Researcher: A tyrosine on one of the target's helices meets both the backbone and the side chains of our 65-residue minibinder. The target is an LLM class flavin-dependent oxidoreductase from Actinomycetes.

Target sequence: MGPVAGRRRRQARRGPAPLQIEAQAVFRITDDPQPVLDAMRPTLALYIGGMGAKGRNFYNDLVRRYGFEAEAEKIQDLYLAGKKQEAEAAVPDELLRSISLIGPESHVRERIAAYREAGVTTLTITPAGATRDERAGVVEQFRAVVDRS

Starting binder: DDVDPDNLRFFFTLVHDPEEDAWYALALDTRTGRFYEVNVDTGDIREASEDDLIDDGFFDRVKLD

The two are predicted to dock like this:
């Protein structure tokens, strides 16, 4: 299952109507993806560990459903104990990568081709950037690379 | 018009509403294609304007087919 791909059960339906399948990803073109991935850690630790009451945390539940149940529990326990840096470090690289489309343009193009081959019809991205102007530039790059792919 | 929370797929980003001083998780209803903001403290769900989210640079969306 690709990152943030829909959990929709396959439904066999009559006719040739194309399936509508959406994928979601955090996006940035960069030759050095790890710092961009690592910059997501404070937000993910907050989402997974610090939002809502224990047992009623939307992000924790979502990450558990993606197959990271043990990690989601550890992150929440660390975050609620005030060990925020440890909670951030506990976010698996696999999870960061699974929700991301971050890397060199060649990598991004391969991932977009893989999404098309998998039947993804709509790609929604969150541009990785600290300011509105930076995010706008990332969106322009996203549109350009989709057009070239 | 009815949103089923089980069909919501969350982006890994937060949106701050400065008027309410509240944080919202951004979500997409996979059945309808509509966007929602979910209050991270209360769980209250409100429909979000796709155009406003795009204007603020929180996401973009393209067809691949």
């Amino acid at each position: 299952m690709g990152p943030v791909a829909g959990r929709r059960r396959r439904q066999a339906r009559r006719g040739p109507a194309p399936l509508q399948i959406e994928a979601q990803a955090v996006f940035r073109i960069t030759d050095d993806p790890q710092p961009v991935l690592d910059a997501m850690r404070p937000t993910l630790a907050l989402y997974i560990g610090g939002m809502g009451a224990k047992g009623r945390n939307f992000y924790n539940d979502l990450v558990r459903r993606y197959g990271f149940e043990a990690e989601a529990e550890k992150i929440q326990d660390l975050y609620l104990a005030g060990k925020k840096q440890e909670a951030e470090a506990a976010v698996p690289d696999e999870l960061l990568r699974s929700i991301s489309l971050i890397g060199p343009e060649s990598h991004v193009r391969e991932r977009i081709a893989a999404y098309r081959e998998a039947g993804v019809t709509t790609l929604t991205i969150t541009p990785a950037g600290a300011t509105r102007d930076e995010r706008a530039g990332v969106v322009e790059q996203f549109r350009a690379v989709v057009d070239r792919s | 018009d009815d949103v089923d929370p089980d069909n919501l797929r969350f982006f890994f980003t937060l949106v701050h509403d400065p008027e309410e001083d509240a944080w919202y998780a951004l979500a997409l209803d996979t059945r309808t294609g509509r966007f929602y903001e979910v209050n991270v403290d209360t769980g209250d769900i409100r429909e979000a304007s796709e155009d406003d989210l795009i204007d603020d640079g929180f996401f973009d969306r393209v067809k691949l087919d």

Modeller: That is Y47, which lies against binder residues 12 to 14. Further along, the binder's last strand pairs with the target strand around L123 to I125. All structures and changes in binding discussed here are computed, with no measurement to confirm them. Each mutant is compared with the reference, the best design so far.

Researcher: What does D60G do? The binder's aspartate lies against target I125 and V139 and forms a salt bridge with R143.

Modeller: It is predicted to be tolerated, and the reference stays. Glycine loses those side-chain contacts but keeps the backbone hydrogen bond to I125. Strand pairing may matter more here than the side chain, though contacts also shift elsewhere.

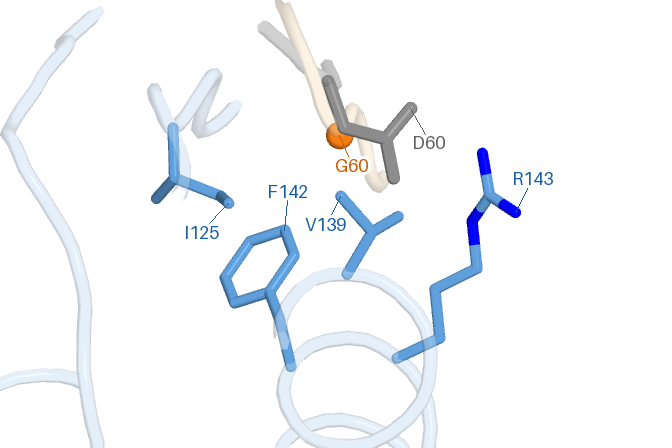
D60G beside target I125, V139 and R143, with the old side chain gray, the new residue orange and target residues blue. In every panel, a dashed line is a polar contact in that particular model; only those that persist from model to model count as bonds in the text.

Researcher: And F11N/T13S? Binder F11 touches target Q24 and T124, T13 touches T126, and their backbones bond to Y59 and Y47 respectively.

Modeller: The mutant ranks worse and is dropped. Neither new residue can be placed reliably, so contacts offer no explanation, and neither substitution can be blamed alone.

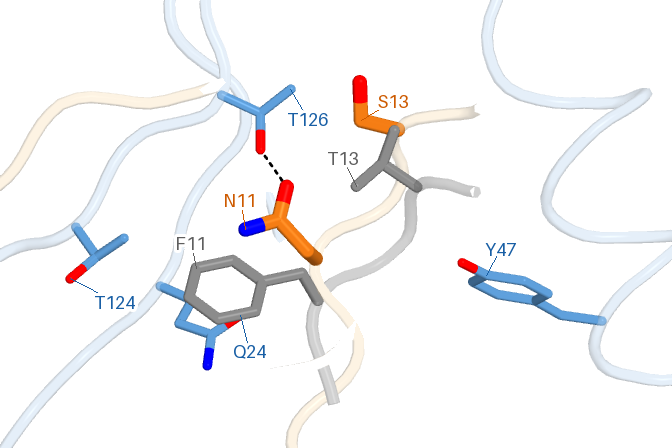
F11N/T13S with target Q24, Y47, T124 and T126.

Researcher: What about F11Y/L64W? That changes the same phenylalanine and a loop leucine resting on target R116, V120 and L123.

Modeller: Predicted affinity increases, and this becomes the reference. Y11 keeps the ring packing and adds a hydrogen bond to target E22, while its backbone now bonds to Y47. W64 retains the leucine's packing partners, extends to target I112 and T121, and bonds to the backbone of D147. Both offer a ring with a hydrogen-bond donor, which plausibly helps, but their contributions cannot be separated.

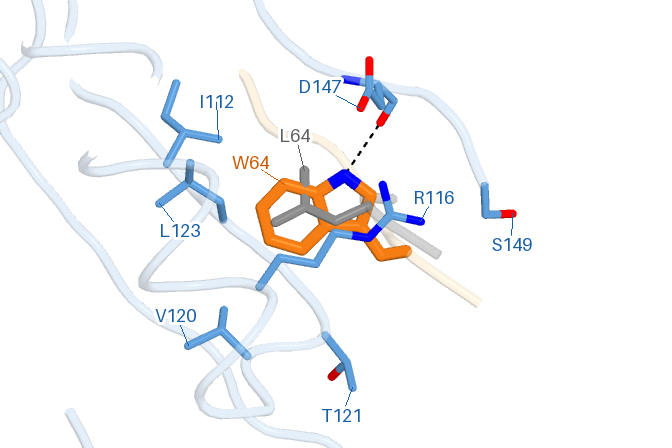
L64W among target I112, R116, V120, L123 and D147.

Researcher: Binder F58 sits in a loop against target R135. How does F58M fare?

Modeller: Predicted affinity is essentially unchanged, so F58 stays. Methionine also leans on R135, suggesting that this contact needs no ring.

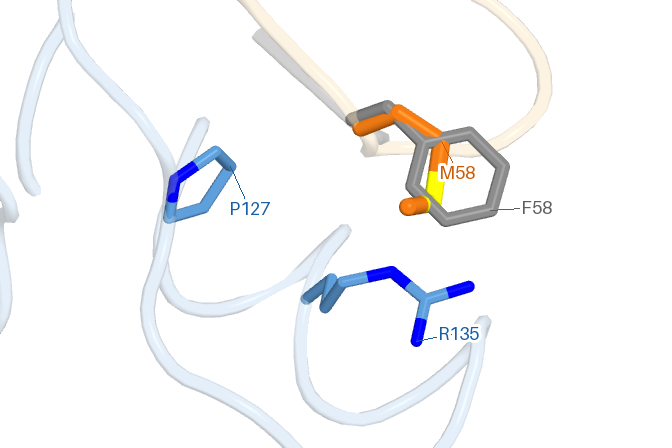
F58M near target P127 and R135.

Researcher: And T30M/D56N? Binder T30, in a loop, has no consistent partner, while D56, in the helix, forms a salt bridge with target R132.

Modeller: The mutant ranks level with the reference and is not kept. M30 finds no steady contact either. N56 loses the salt bridge but preserves a backbone bond to target R135. That charge seems dispensable, although a new bridge from binder R9 to target E22 might compensate.

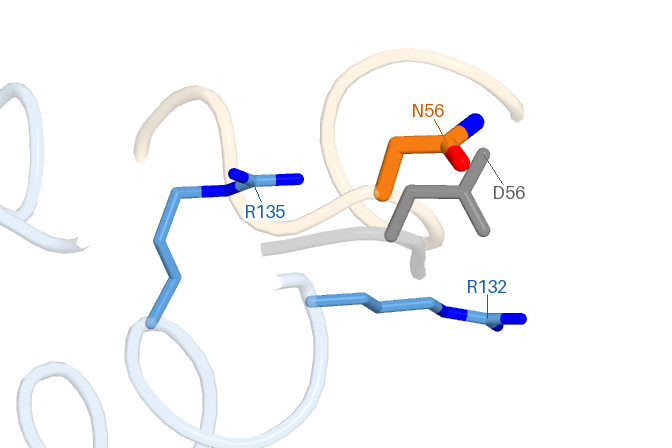
D56N beside target R132 and R135.

Researcher: What happens with F59I, where the binder's loop rests on target T124?

Modeller: The modelled interaction gets stronger, and I59 is carried forward. It still touches T124, while binder Y11 and T13 gain packing against target T126, and binder R61 gains a hydrogen bond to T124. Perhaps the smaller, branched side chain lets its neighbours settle against the target strand.

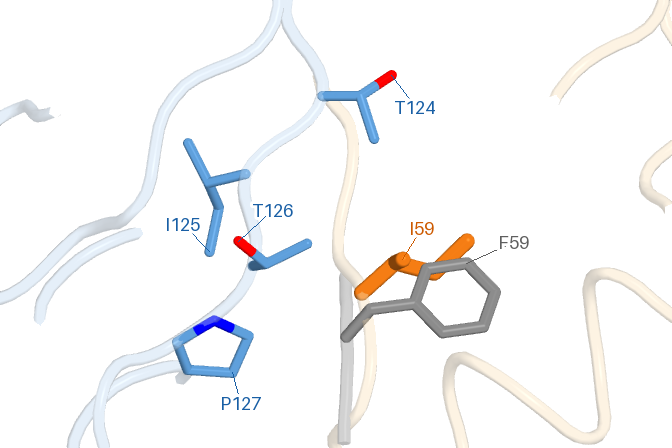
F59I alongside target T124, I125, T126 and P127.

Researcher: Binder F10, in the first strand, touches target Y59 and bonds through its backbone to Q24. What does F10L do?

Modeller: It is predicted to be advantageous and joins the reference. Leucine lies against target Y47 and M51, so a compact aliphatic group may fit this hydrophobic patch better than a flat ring.

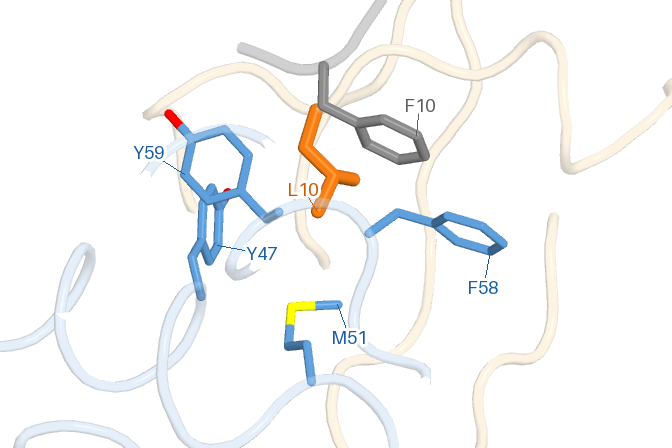
F10L with target Y47, M51, F58 and Y59.

Researcher: And F12M? That binder loop residue contacts target L44, Y47, Y59 and I99.

Modeller: Predicted affinity is higher, making this the reference. Methionine keeps those partners and also reaches target V26, M40 and T43. Its flexible, unbranched chain probably follows this largely hydrophobic pocket more closely than a rigid ring can.

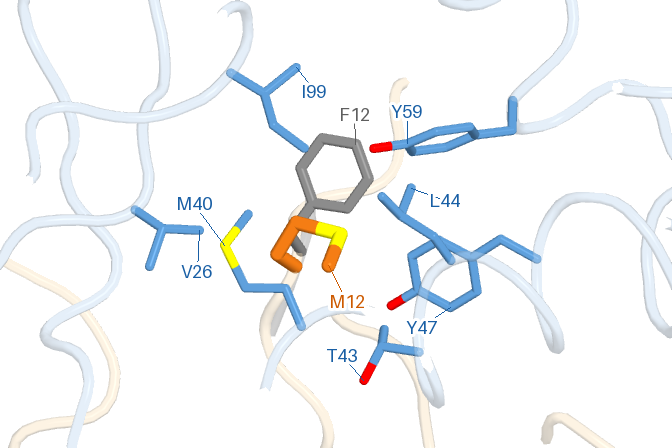
F12M among target V26, M40, T43, L44, Y47, Y59 and I99.

Researcher: What about L14E/A25L? Both are binder strand residues touching target Y47, and L14 also meets T43.

Modeller: Predicted affinity decreases sharply, so the reference stands. E14 keeps T43 but loses Y47, while L25 contacts Y47 and M51. Binder L10 loses those same partners, and M12 loses target M40. A charge beside a hydrophobic surface could be costly, or the larger residue at 25 could displace L10; the pair leaves this unresolved.

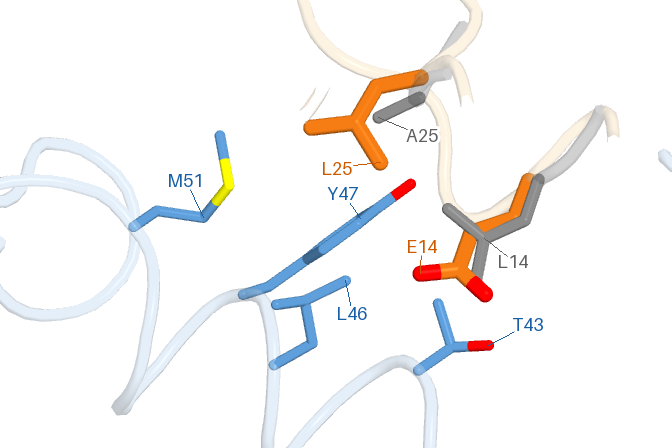
L14E/A25L beside target T43, L46, Y47 and M51.

Researcher: How does F58Q/K63I compare? Binder F58 lies on target R135, and K63, in the last strand, on T122.

Modeller: It ranks about the same and is not adopted. Q58 only grazes the area around R135, and I63 hardly reaches T122. The original packing apparently contributes little.

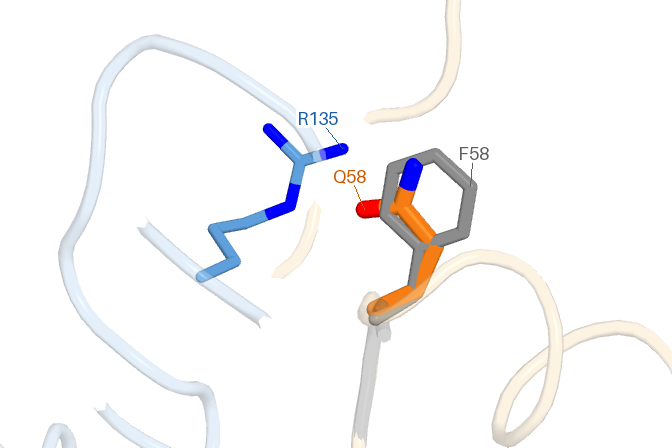
F58Q next to target R135.

Researcher: And Y11N? The binder's tyrosine bonds to target E22 and lies across Q24 and T124.

Modeller: The modelled interaction gets weaker, so Y11 remains. Asparagine hydrogen-bonds to target Q24 and T126 and keeps the backbone bond to Y47, but loses the packing and the link to E22. New polar contacts seem not to repay that loss.

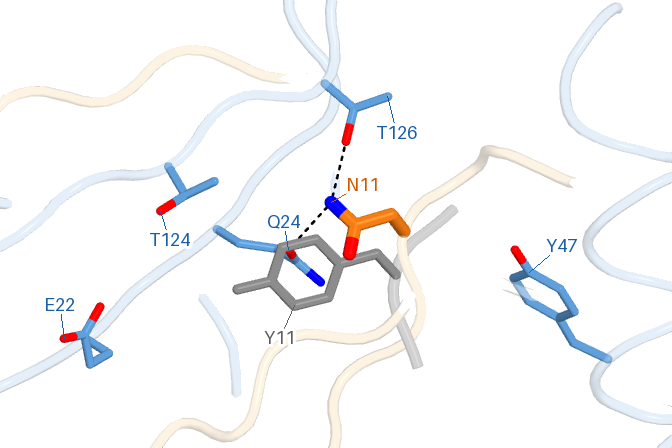
Y11N with target E22, Q24, Y47, T124 and T126.

Researcher: Binder V38, on a strand, only brushes target M51. What does V38E do?

Modeller: Predicted affinity holds steady, and V38 stays. Glutamate rests against M51 and forms a salt bridge with target R56. The cost of stripping water from the charges may cancel their attraction.

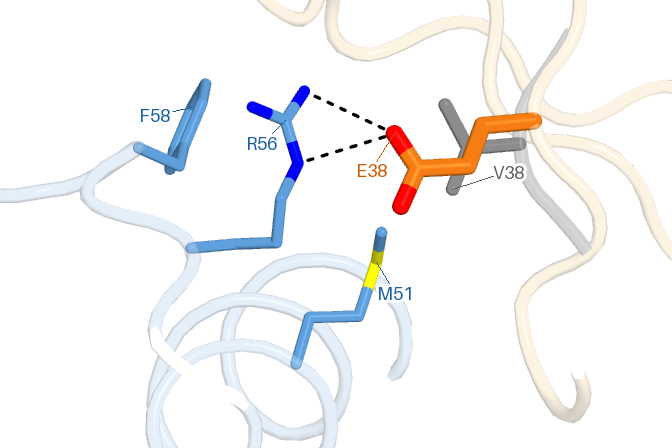
V38E near target M51, R56 and F58.

Researcher: What about L10A/R61Y? Binder L10 now touches target Y47, M51 and Y59, with a backbone bond to Q24. R61, in the binder's last strand, packs against and bonds to target T124.

Modeller: The mutant ranks far worse and is discarded. A10 loses M51 and the Q24 bond. Y61 still touches T124 but bonds to the backbone of target R148 instead, and binder I59 and V62 lose packing on the target strand. An underfilled patch, a disturbed strand or both could be responsible.

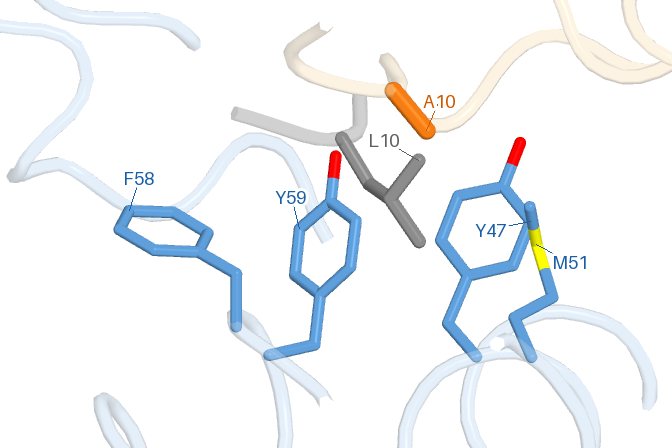
L10A with target Y47, M51, F58 and Y59.

Researcher: And M12Y, where the binder's methionine occupies the pocket lined by target M40, L44, I99 and their neighbours?

Modeller: Predicted affinity is lower, so M12 is retained. Tyrosine gains target Q24 and a hydrogen bond to Y59, but loses M40, T43 and L44. As with phenylalanine, a ring seems less able to reach along that helix.

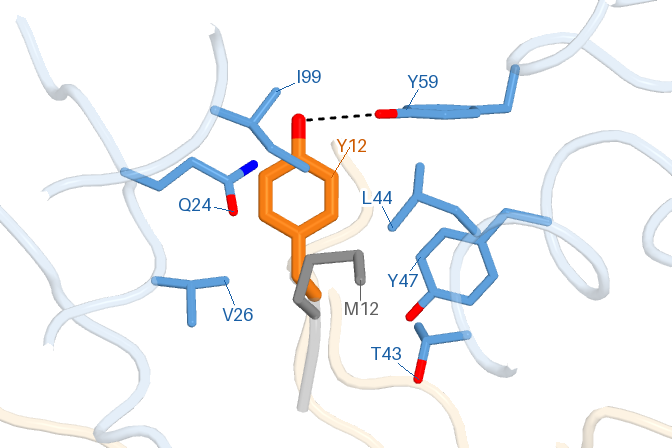
M12Y among target Q24, V26, T43, L44, Y47, Y59 and I99.

Researcher: What does Y11P do? Besides meeting target E22, Q24 and T124, the tyrosine bonds through its backbone to Y47.

Modeller: It is predicted to be severely damaging, and the reference is unchanged. Those contacts all disappear, replaced by a backbone bond to target T126. Proline has no aromatic ring or amide hydrogen and restricts the backbone, so it probably distorts the loop too.

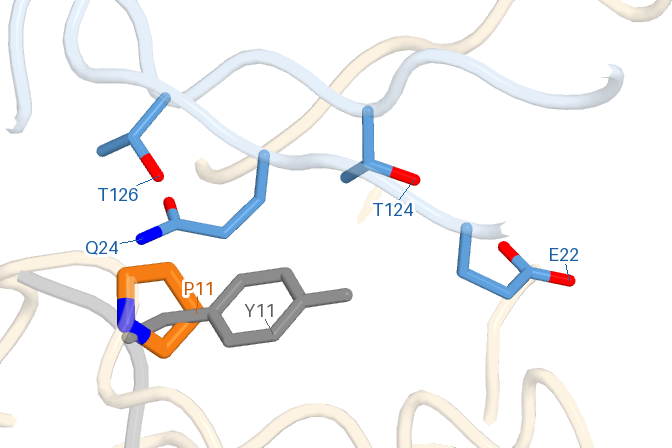
Y11P beside target E22, Q24, T124 and T126.

Researcher: And Y11H, starting from those same tyrosine contacts?

Modeller: Predicted affinity is about equal, and Y11 stays. Histidine reproduces the bond to target E22, the packing on Q24 and T124, and the backbone bond to Y47. This suggests that the position suits a flat ring able to hydrogen-bond.

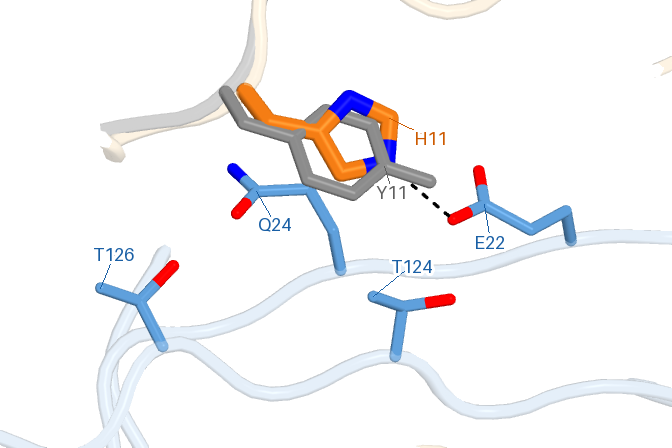
Y11H beside target E22, Q24, T124 and T126.

Researcher: Which design ranks best overall?

Modeller: The one carrying F10L/F11Y/F12M/F59I/L64W. It ranks far better than the start, and its interface is predicted with confidence.

Its sequence: DDVDPDNLRLYMTLVHDPEEDAWYALALDTRTGRFYEVNVDTGDIREASEDDLIDDGFIDRVKWD

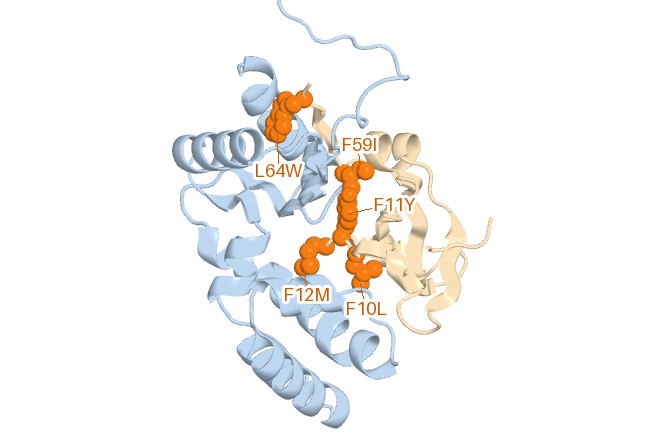
The whole final complex, with the target pale blue, the binder pale orange and side chains that differ from the start as orange spheres.

Researcher: What does this target want from a binder?

Modeller: The predictions favor an interface carried by binder residues 10 to 14 and 59 to 64. In the first stretch, they prefer leucine at 10 against target Y47 and M51, tyrosine or histidine at 11 reaching E22, and flexible methionine at 12 in the hydrophobic pocket. In the second, they favor isoleucine at 59 beside a strand that pairs with the target's backbone. Tryptophan at 64 fits near target I112 and R116, though its benefit appears only together with F11Y.

Binder positions 38, 56, 58, 60 and 63 look permissive, and adding or removing salt bridges there barely moves predicted affinity. The predictions argue against asparagine or proline at 11 and against phenylalanine or tyrosine at 12. They also disfavor a charge at 14 combined with bulk at 25, and alanine at 10 combined with tyrosine at 61.